The target is a pentapeptide repeat-containing protein from Caulobacteraceae, possibly a single domain of it.

Target sequence: MSGNAAPSAARRRIDQQELDAICARHDRLWQAKPGGARAVFAWLDLSGLSLVGRNLADADFAAANLIGADLSGAKLDNATFFGADMQDVLLVEAKQRNDT

Starting nanobody, numbered sequentially along the chain: QVQLVESGGGLVQAGGSLRLSCAASGSISNLNSMGWYRQAPGKQREVVATSHNNGYIYYADSVKGRFTISRDNDKNTVDLQMNNLKPEDTADYYCRARERLSTGRWEEYWGQGTQVTVSS

Folding the sequences together gives this model.
């Protein structure tokens, strides 16, 4: 059994190009265009990547590694961050609304 | 330990152009991104344009097509070419940089700002 060398597959690392593709499909969903899909980043490693200005409303960041990610200007209404690592995340002008 | 110095602000008439420049100095190991933010009186600071060392570039919708960000990693500088300026572009413009430290922590640095005033 592995000790502190937890399997690297605990969170899958993606690059900026894959991140951009996920966001583009999410944009299509919000625009009611074909081929749209909600952004699901659960259990992904997005550390240090840029999400600046993205519409990420309803996106799923559960248990994601967001350490050092840049979310400036992002729309985050109803996005979920349960269990996410958010150290050093940049949130300048990020907008989030969680109505009750 | 990293200092950012902006230049190029000033007064310009609507339709004019300005070029902002920002230079990073000090103990720099790995600047992950540099960018420009602005704050108009009575408003929240907003992102204008950013350049990430992984190739991601962002422009706010209000400046897209008019502003161009460019970065020189050898000099650790970032410039913002602002064309077709409008009165609503009037603001203090701030340079920002992010650095990943050897500890794995991320640091952010801000310049003190340069004023851009666009008269109608």
């Amino acid at each position: 059994m592995s000790g502190n060398a937890a399997p690297s597959a605990a969170r899958r690392r993606i690059d900026q190009q894959e991140l951009d593709a996920i966001c583009a499909r999410h944009d299509r969903l919000w625009q009611a265009k074909p081929g749209g899909a909600r952004a699901v980043f659960a259990w992904l490693d997005l550390s240090g990547l840029s999400l600046v200005g993205r519409n990420l409303a309803d996106a799923d960041f559960a248990a994601a590694n967001l350490i050092g990610a840049d979310l400036s200007g992002a729309k985050l209404d109803n996005a979920t961050f349960f269990g996410a690592d958010m150290q050093d995340v940049l949130l300048v002008e990020a907008k989030q609304r969680n109505d009750t | 330990q990293v200092q950012l110095v902006e230049s190029g602000g000033g007064l310009v008439q609507a339709g004019g152009s300005l070029r902002l420049s920002c230079a990073a100095s000090g103990s720099i190991s790995n600047l992950n991104s540099m960018g420009w933010y602005r704050q108009a009186p009575g408003k929240q600071r907003e992102v204008v344009a950013t350049s990430h060392n992984n190739g991601y570039i962002y422009y706010a919708d209000s400046v897209k097509g008019r502003f161009t960000i460019s970065r020189d990693n050898d000099k650790n500088t970032v410039d913002l070419q602002m064309n077709n300026l409008k009165p609503e572009d009037t603001a203090d413009y701030y340079c920002r940089a992010r650095e990943r430290l050897s500890t794995g922590r991320w640091e952010e640095y801000w310049g003190q700002g340069t004023q851009v005033t666009v008269s109608s």

All structures and binding effects are computed estimates, and none has been tested experimentally.

R98N probably binds far more loosely than the template, meaning the best design so far, here the starting nanobody. The binder's Arg98, in CDR3, hydrogen-bonds to the backbone of target Gly68 and Asp88 and lies against Leu90. Asparagine may be too short to reach these partners, and the design has no reliable pose.

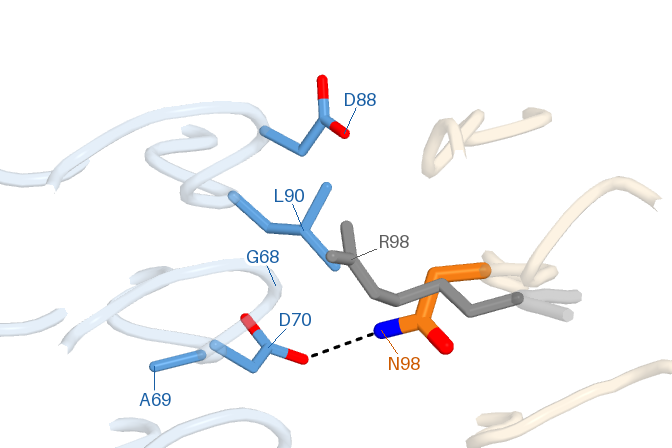
R98N near target Gly68, Asp88 and Leu90, with the old side chain gray, the new one orange and target residues blue. Dashes in these pictures mark polar contacts in a single prediction; the discussion ignores those that don't recur across predictions.

Introducing Y58R and R96W gives much looser predicted binding. In the template, CDR2 Tyr58 covers target Val52 and Gly53, while CDR3 Arg96 rests on target Leu90. One replacement puts a charge against a nonpolar patch and the other adds rigid bulk. Either could explain why the complex cannot be placed with confidence.

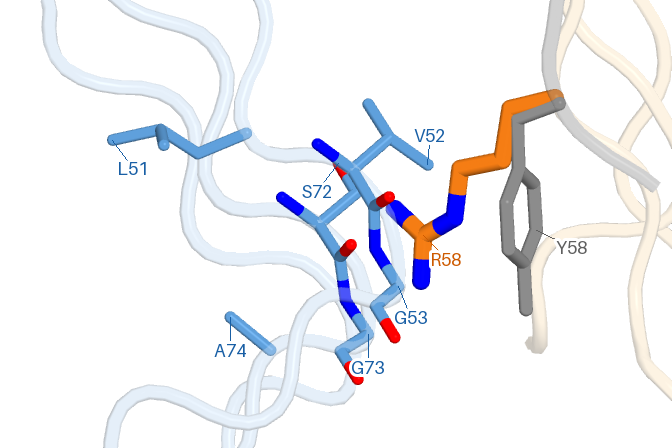
Y58R overlaid on the template's pose, near target Val52 and Gly53.

For the Y56N and R98K design, predicted affinity falls sharply. CDR2 Tyr56 touches target Gln16, Asp20 and Ser50 and hydrogen-bonds to the Val52 backbone; asparagine offers less surface. Lysine keeps the charge of binder Arg98 but lacks its branched hydrogen-bonding head. No dependable pose emerges, and the two effects cannot be separated.

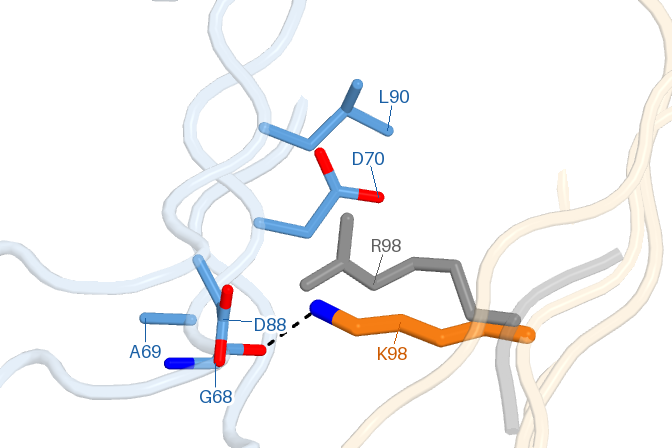
R98K near target Gly68, Asp88 and Leu90.

After R96Y, the binder is expected to hold the target far more loosely than the template does. Its Arg96 lies against target Leu90, which an aromatic ring might seem to suit, yet the binding position becomes uncertain. Flexibility or positive charge may matter here, with target Asp70 nearby.

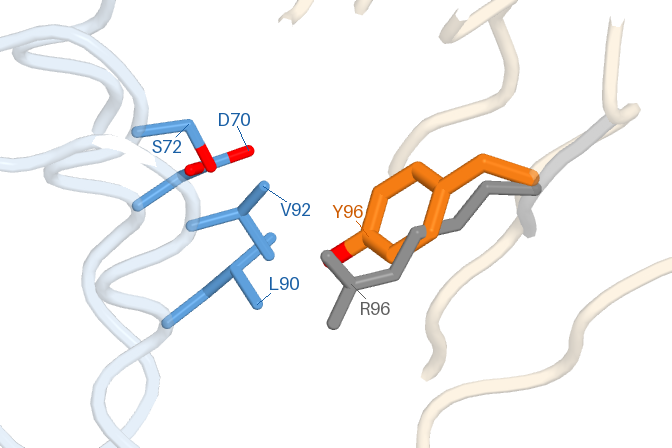
R96Y overlaid on the template's pose, near target Asp70 and Leu90.

The next replacement is R98V, and its modeled effect is a much looser hold. Valine's side chain cannot make the hydrogen bonds that binder Arg98 donates to the backbone of target Gly68 and Asp88. Their loss plausibly explains the lack of a well-defined complex.

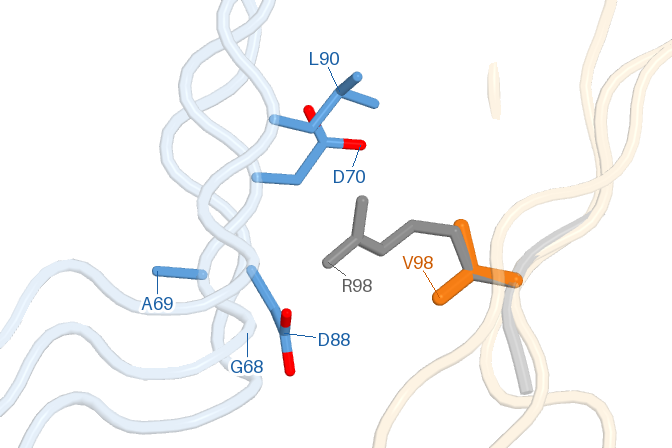
R98V overlaid on the template's pose, near target Gly68, Asp88 and Leu90.

Combining N32D with Y58S severely impairs predicted binding. CDR1 Asn32 has no stable target contact, whereas serine removes the binder ring that covers target Val52 and Gly53. The pose is unresolved. Lost packing is a likely cause, although the added negative charge may contribute.

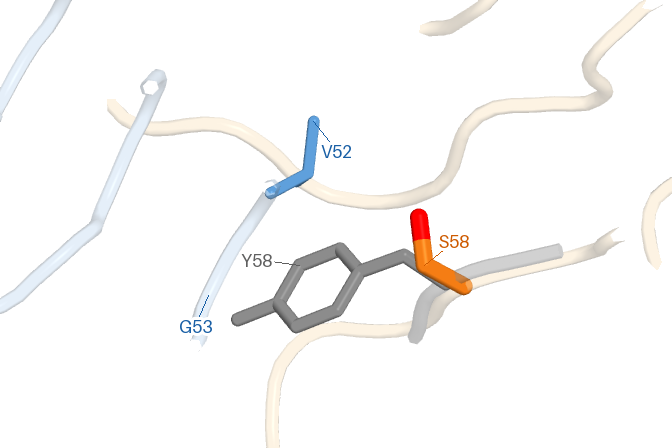
Y58S overlaid on the template's pose, near target Val52 and Gly53.

R98W with R105Y is probably far weaker than the template. Both CDR3 arginines engage target Asp88, Arg98 through its backbone and Arg105 through a salt bridge. Neutral aromatic side chains remove both charges from this acidic site, which may be why no convincing arrangement is found.

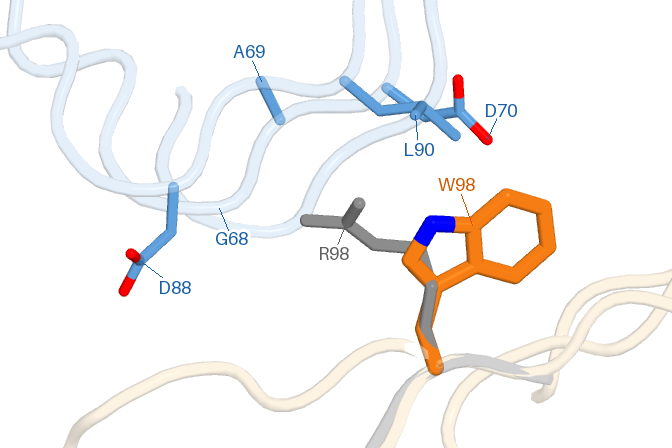
R98W overlaid on the template's pose, near target Gly68 and Asp88.

Introducing Y56H gives tighter predicted binding. Like the tyrosine, binder His56 lies against target Gln16 and Ser50. It gives up the Asp20 contact and the hydrogen bond to the Val52 backbone, but forms one to Ser50. The smaller polar ring may fit this part of the site better. This design becomes the template.

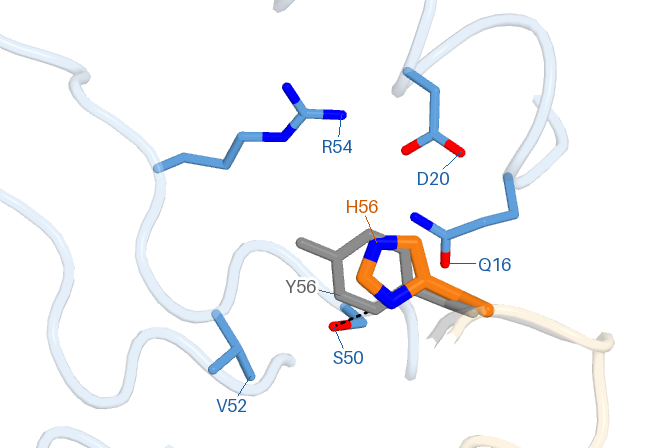
Y56H among target Gln16, Asp20, Ser50 and Val52.

For N54H with R98L, computed affinity drops far below the template's. CDR2 Asn54 touches and hydrogen-bonds to target Gln16, and histidine is bulkier. Leucine removes the side-chain donors of binder Arg98. The design has no trustworthy pose, consistent with the earlier losses at position 98, though N54H may share responsibility.

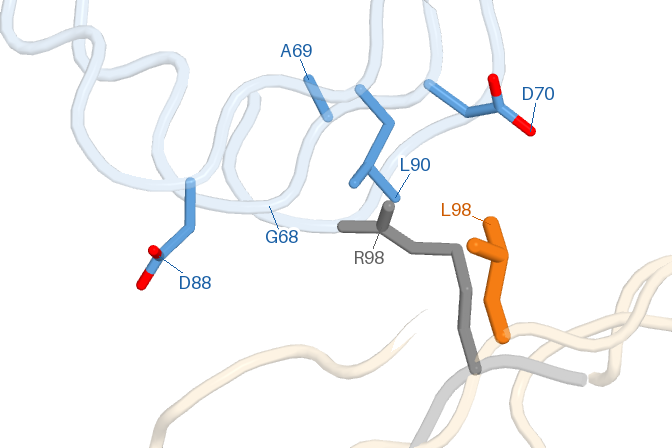
R98L near target Gly68, Asp88 and Leu90.

After T50Y and N54Y, the modeled hold is much looser. CDR2 Thr50 only grazes target Val52, and binder Asn54 sits against target Gln16. Large rings at these positions may crowd the interface, but the pose is too uncertain to show this.

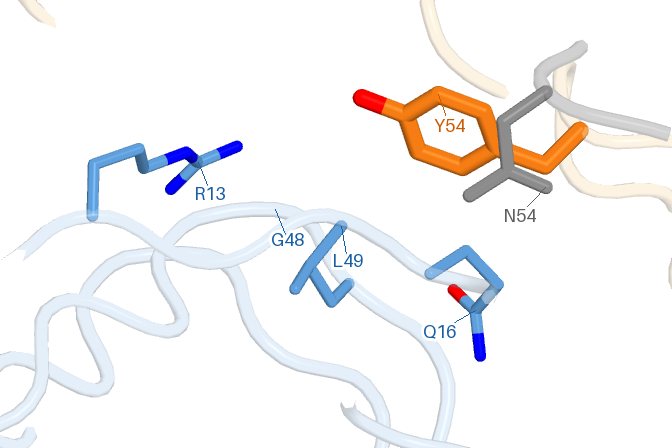
N54Y near target Arg13, Gln16 and Gly48.

The replacements N32Y and W106Q greatly loosen the predicted hold. Binder Asn32 now brushes target Gly48, while CDR3 Trp106 spreads across target Gly48, Ile67, Gly68 and Asp88 and hydrogen-bonds to Asp88 through its own backbone. Glycines leave a flat surface suited to a ring, which glutamine would cover poorly. No reliable pose remains, and the added tyrosine could also interfere.

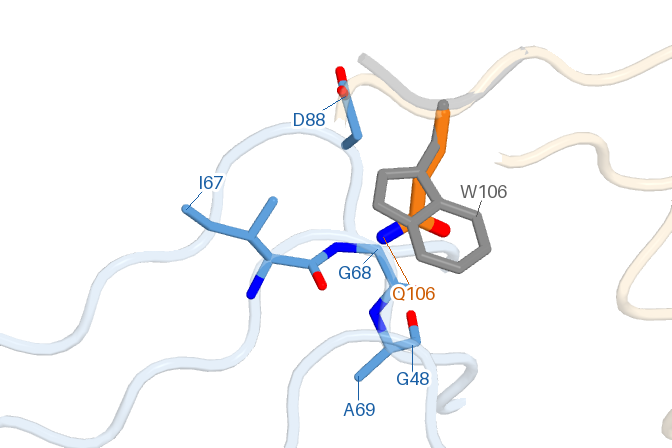
W106Q overlaid on the template's pose, near target Gly48, Ile67, Gly68 and Asp88.

Combining H52N with N54D impairs predicted binding. CDR2 His52 hydrogen-bonds to the backbone of target Gly48 and rests on Ser50, whereas Asn52 only skims Ser50. Binder Asp54 loses the hydrogen bond to target Gln16 and hardly reaches it, and the bond from binder His56 to Ser50 also disappears. This general loosening of CDR2 probably accounts for the decline.

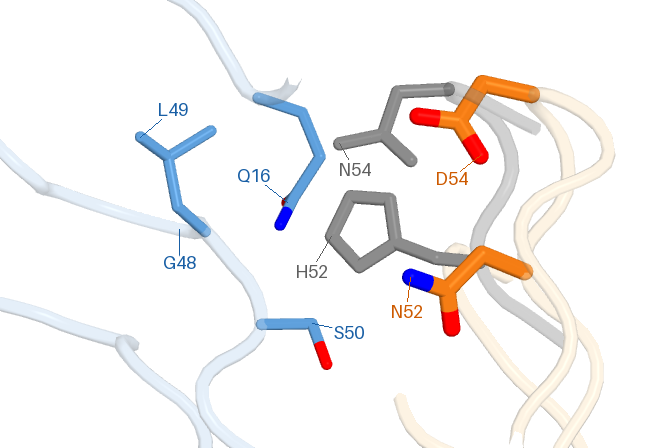
H52N and N54D near target Gln16, Gly48 and Ser50.

N54S with W106Y is probably tighter than the template. Binder Ser54 still touches target Gln16, without the hydrogen bond, and binder Tyr106 preserves the contacts of the tryptophan. Elsewhere, binder Asn32 gains a hydrogen bond to the target's Gly48 backbone, while binder Arg45 and His52 gain packing on target Val92 and Leu49, respectively. Binder Tyr37 loses target Ser72, and His56 loses its Ser50 hydrogen bond. The smaller side chains may let the binder settle differently, though neither is tested alone. Both pass into the template.

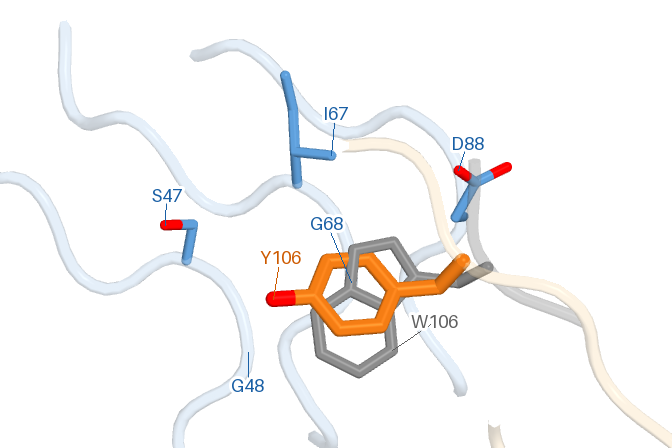
W106Y against target Gly48, Ile67, Gly68 and Asp88.

Introducing N53I and E108N gives tighter computed binding. CDR2 position 53 has no persistent target contact before or after. CDR3 Glu108 rests on target Leu90, which Asn108 scarcely touches, and binder Tyr106 stops packing on target Asp88. These contacts do not explain the gain, although removing a negative charge near an acidic surface could help. Both replacements are carried forward.

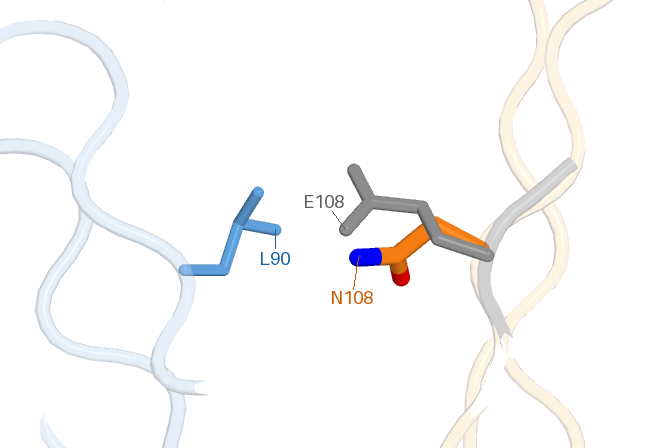
E108N beside target Leu90.

For Y58L with R98S, predicted affinity falls steeply relative to the template. Binder Leu58 keeps target Val52 but loses Gly53, and Ser98 makes none of the arginine's contacts with target Gly68 and Asp88. Binder Val47 also loses its backbone hydrogen bond to target Glu93. New contacts from binder Tyr37 to target Asp70 and Leu90 apparently do not compensate.

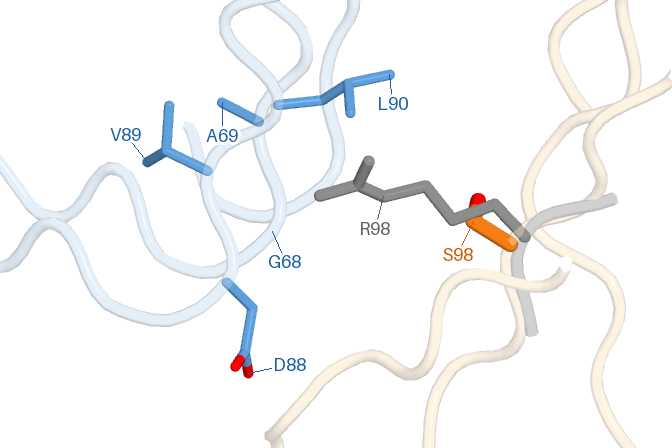
R98S near target Gly68 and Asp88.

After R96H and Y106S, the binder is expected to hold far more loosely. In this template its Arg96 forms a salt bridge with target Asp70, but histidine retains only the Leu90 contact. Binder Ser106 keeps the backbone hydrogen bond to target Asp88 and abandons Gly48, Ile67 and Gly68. Binder Arg100 gains a hydrogen bond to the target's Ser47 backbone but approaches the like-charged target Arg13. The lost salt bridge and ring may both contribute.

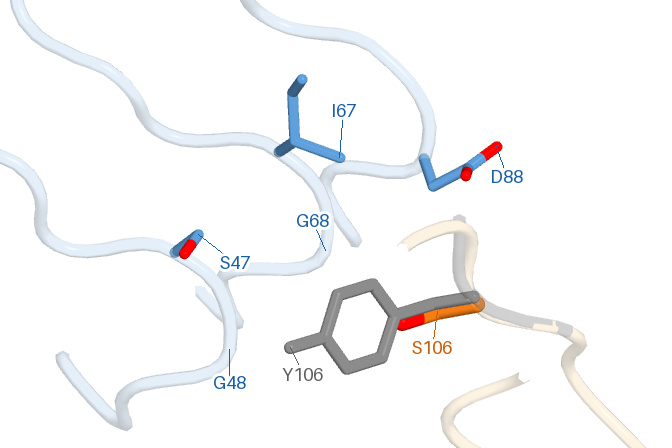
Y106S near target Gly48, Ile67, Gly68 and Asp88.

Y58L alone produces a much looser modeled hold. Binder Leu58 again reaches target Val52 but not Gly53, and a new contact between binder His56 and target Asp20 does not offset this. Hydrophobicity alone therefore seems insufficient, and the tyrosine's broad ring probably matters. This replacement could by itself account for a large loss in its earlier pairing with R98S.

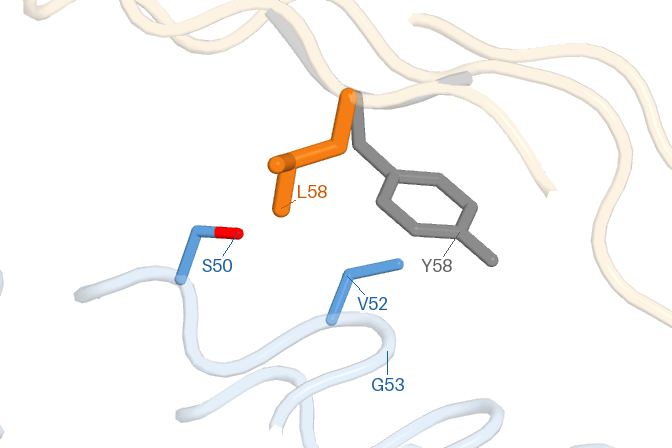
Y58L near target Val52 and Gly53.

Combining R98Y with R105V strongly impairs predicted binding. Binder Tyr98 still lies on target Gly68 and hydrogen-bonds to the Asp88 backbone, but loses the bond to Gly68. Binder Val105 gives up the arginine's salt bridge with Asp88 and its packing on target Gln87, retaining only marginal contact with Asp88. The backbone bond from binder Val47 to target Glu93 is also lost. Packing appears to be a poor substitute for the arginines' polar interactions.

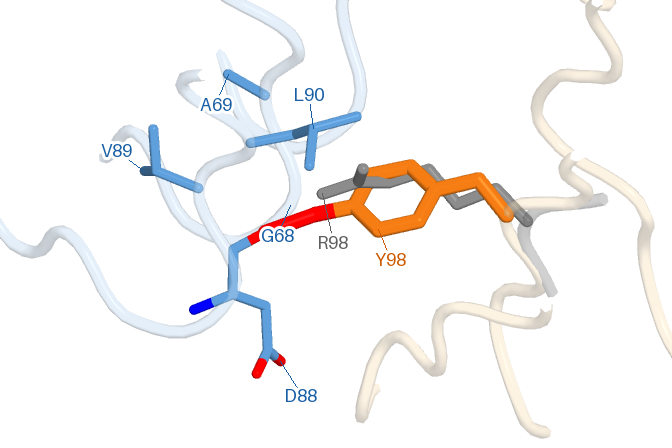
R98Y near target Gly68 and Asp88.

The best design overall carries N53I, N54S, Y56H, W106Y and E108N. It is predicted to bind far better than the starting nanobody, with a confidently modeled interface.

Final sequence: QVQLVESGGGLVQAGGSLRLSCAASGSISNLNSMGWYRQAPGKQREVVATSHISGHIYYADSVKGRFTISRDNDKNTVDLQMNNLKPEDTADYYCRARERLSTGRYENYWGQGTQVTVSS

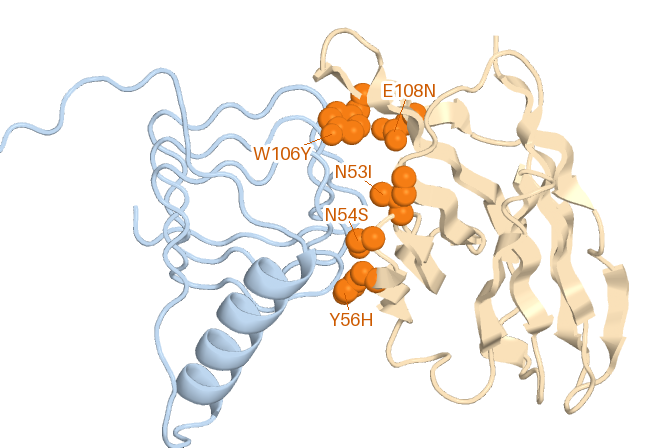
The final complex, with the target pale blue, the binder pale orange and side chains that differ from the start shown as orange spheres.

For this target, the predictions favor a positively charged CDR3 facing its acidic loops. Binder Arg98 bonds to the backbone of target Gly68 and Asp88, and Arg96 pairs with target Asp70; single replacements at either position are very costly. Binder Arg105 pairs with target Asp88, although it is never changed alone. The flat, glycine-containing patches appear to need aromatic rings: binder Tyr58 over target Val52 and Gly53, and tyrosine or tryptophan at binder position 106 over target Gly48, Ile67 and Gly68.

Along target Gln16 and Gly48 to Ser50, the models favor compact, neutral polar side chains, with histidine at binder positions 52 and 56 and serine or asparagine at 54. Binder Asn32 adds a hydrogen bond to the target's Gly48 backbone, and framework Tyr37, Arg45, Val47 and Trp110 supply packing around target Val52, Ser72 and Val92. The changes to avoid are replacing the interface arginines and removing the rings at positions 58 and 106. On weaker evidence from paired replacements, the predictions also disfavor bulky rings at binder positions 32, 50 and 54, and added negative charge at 32 and 54.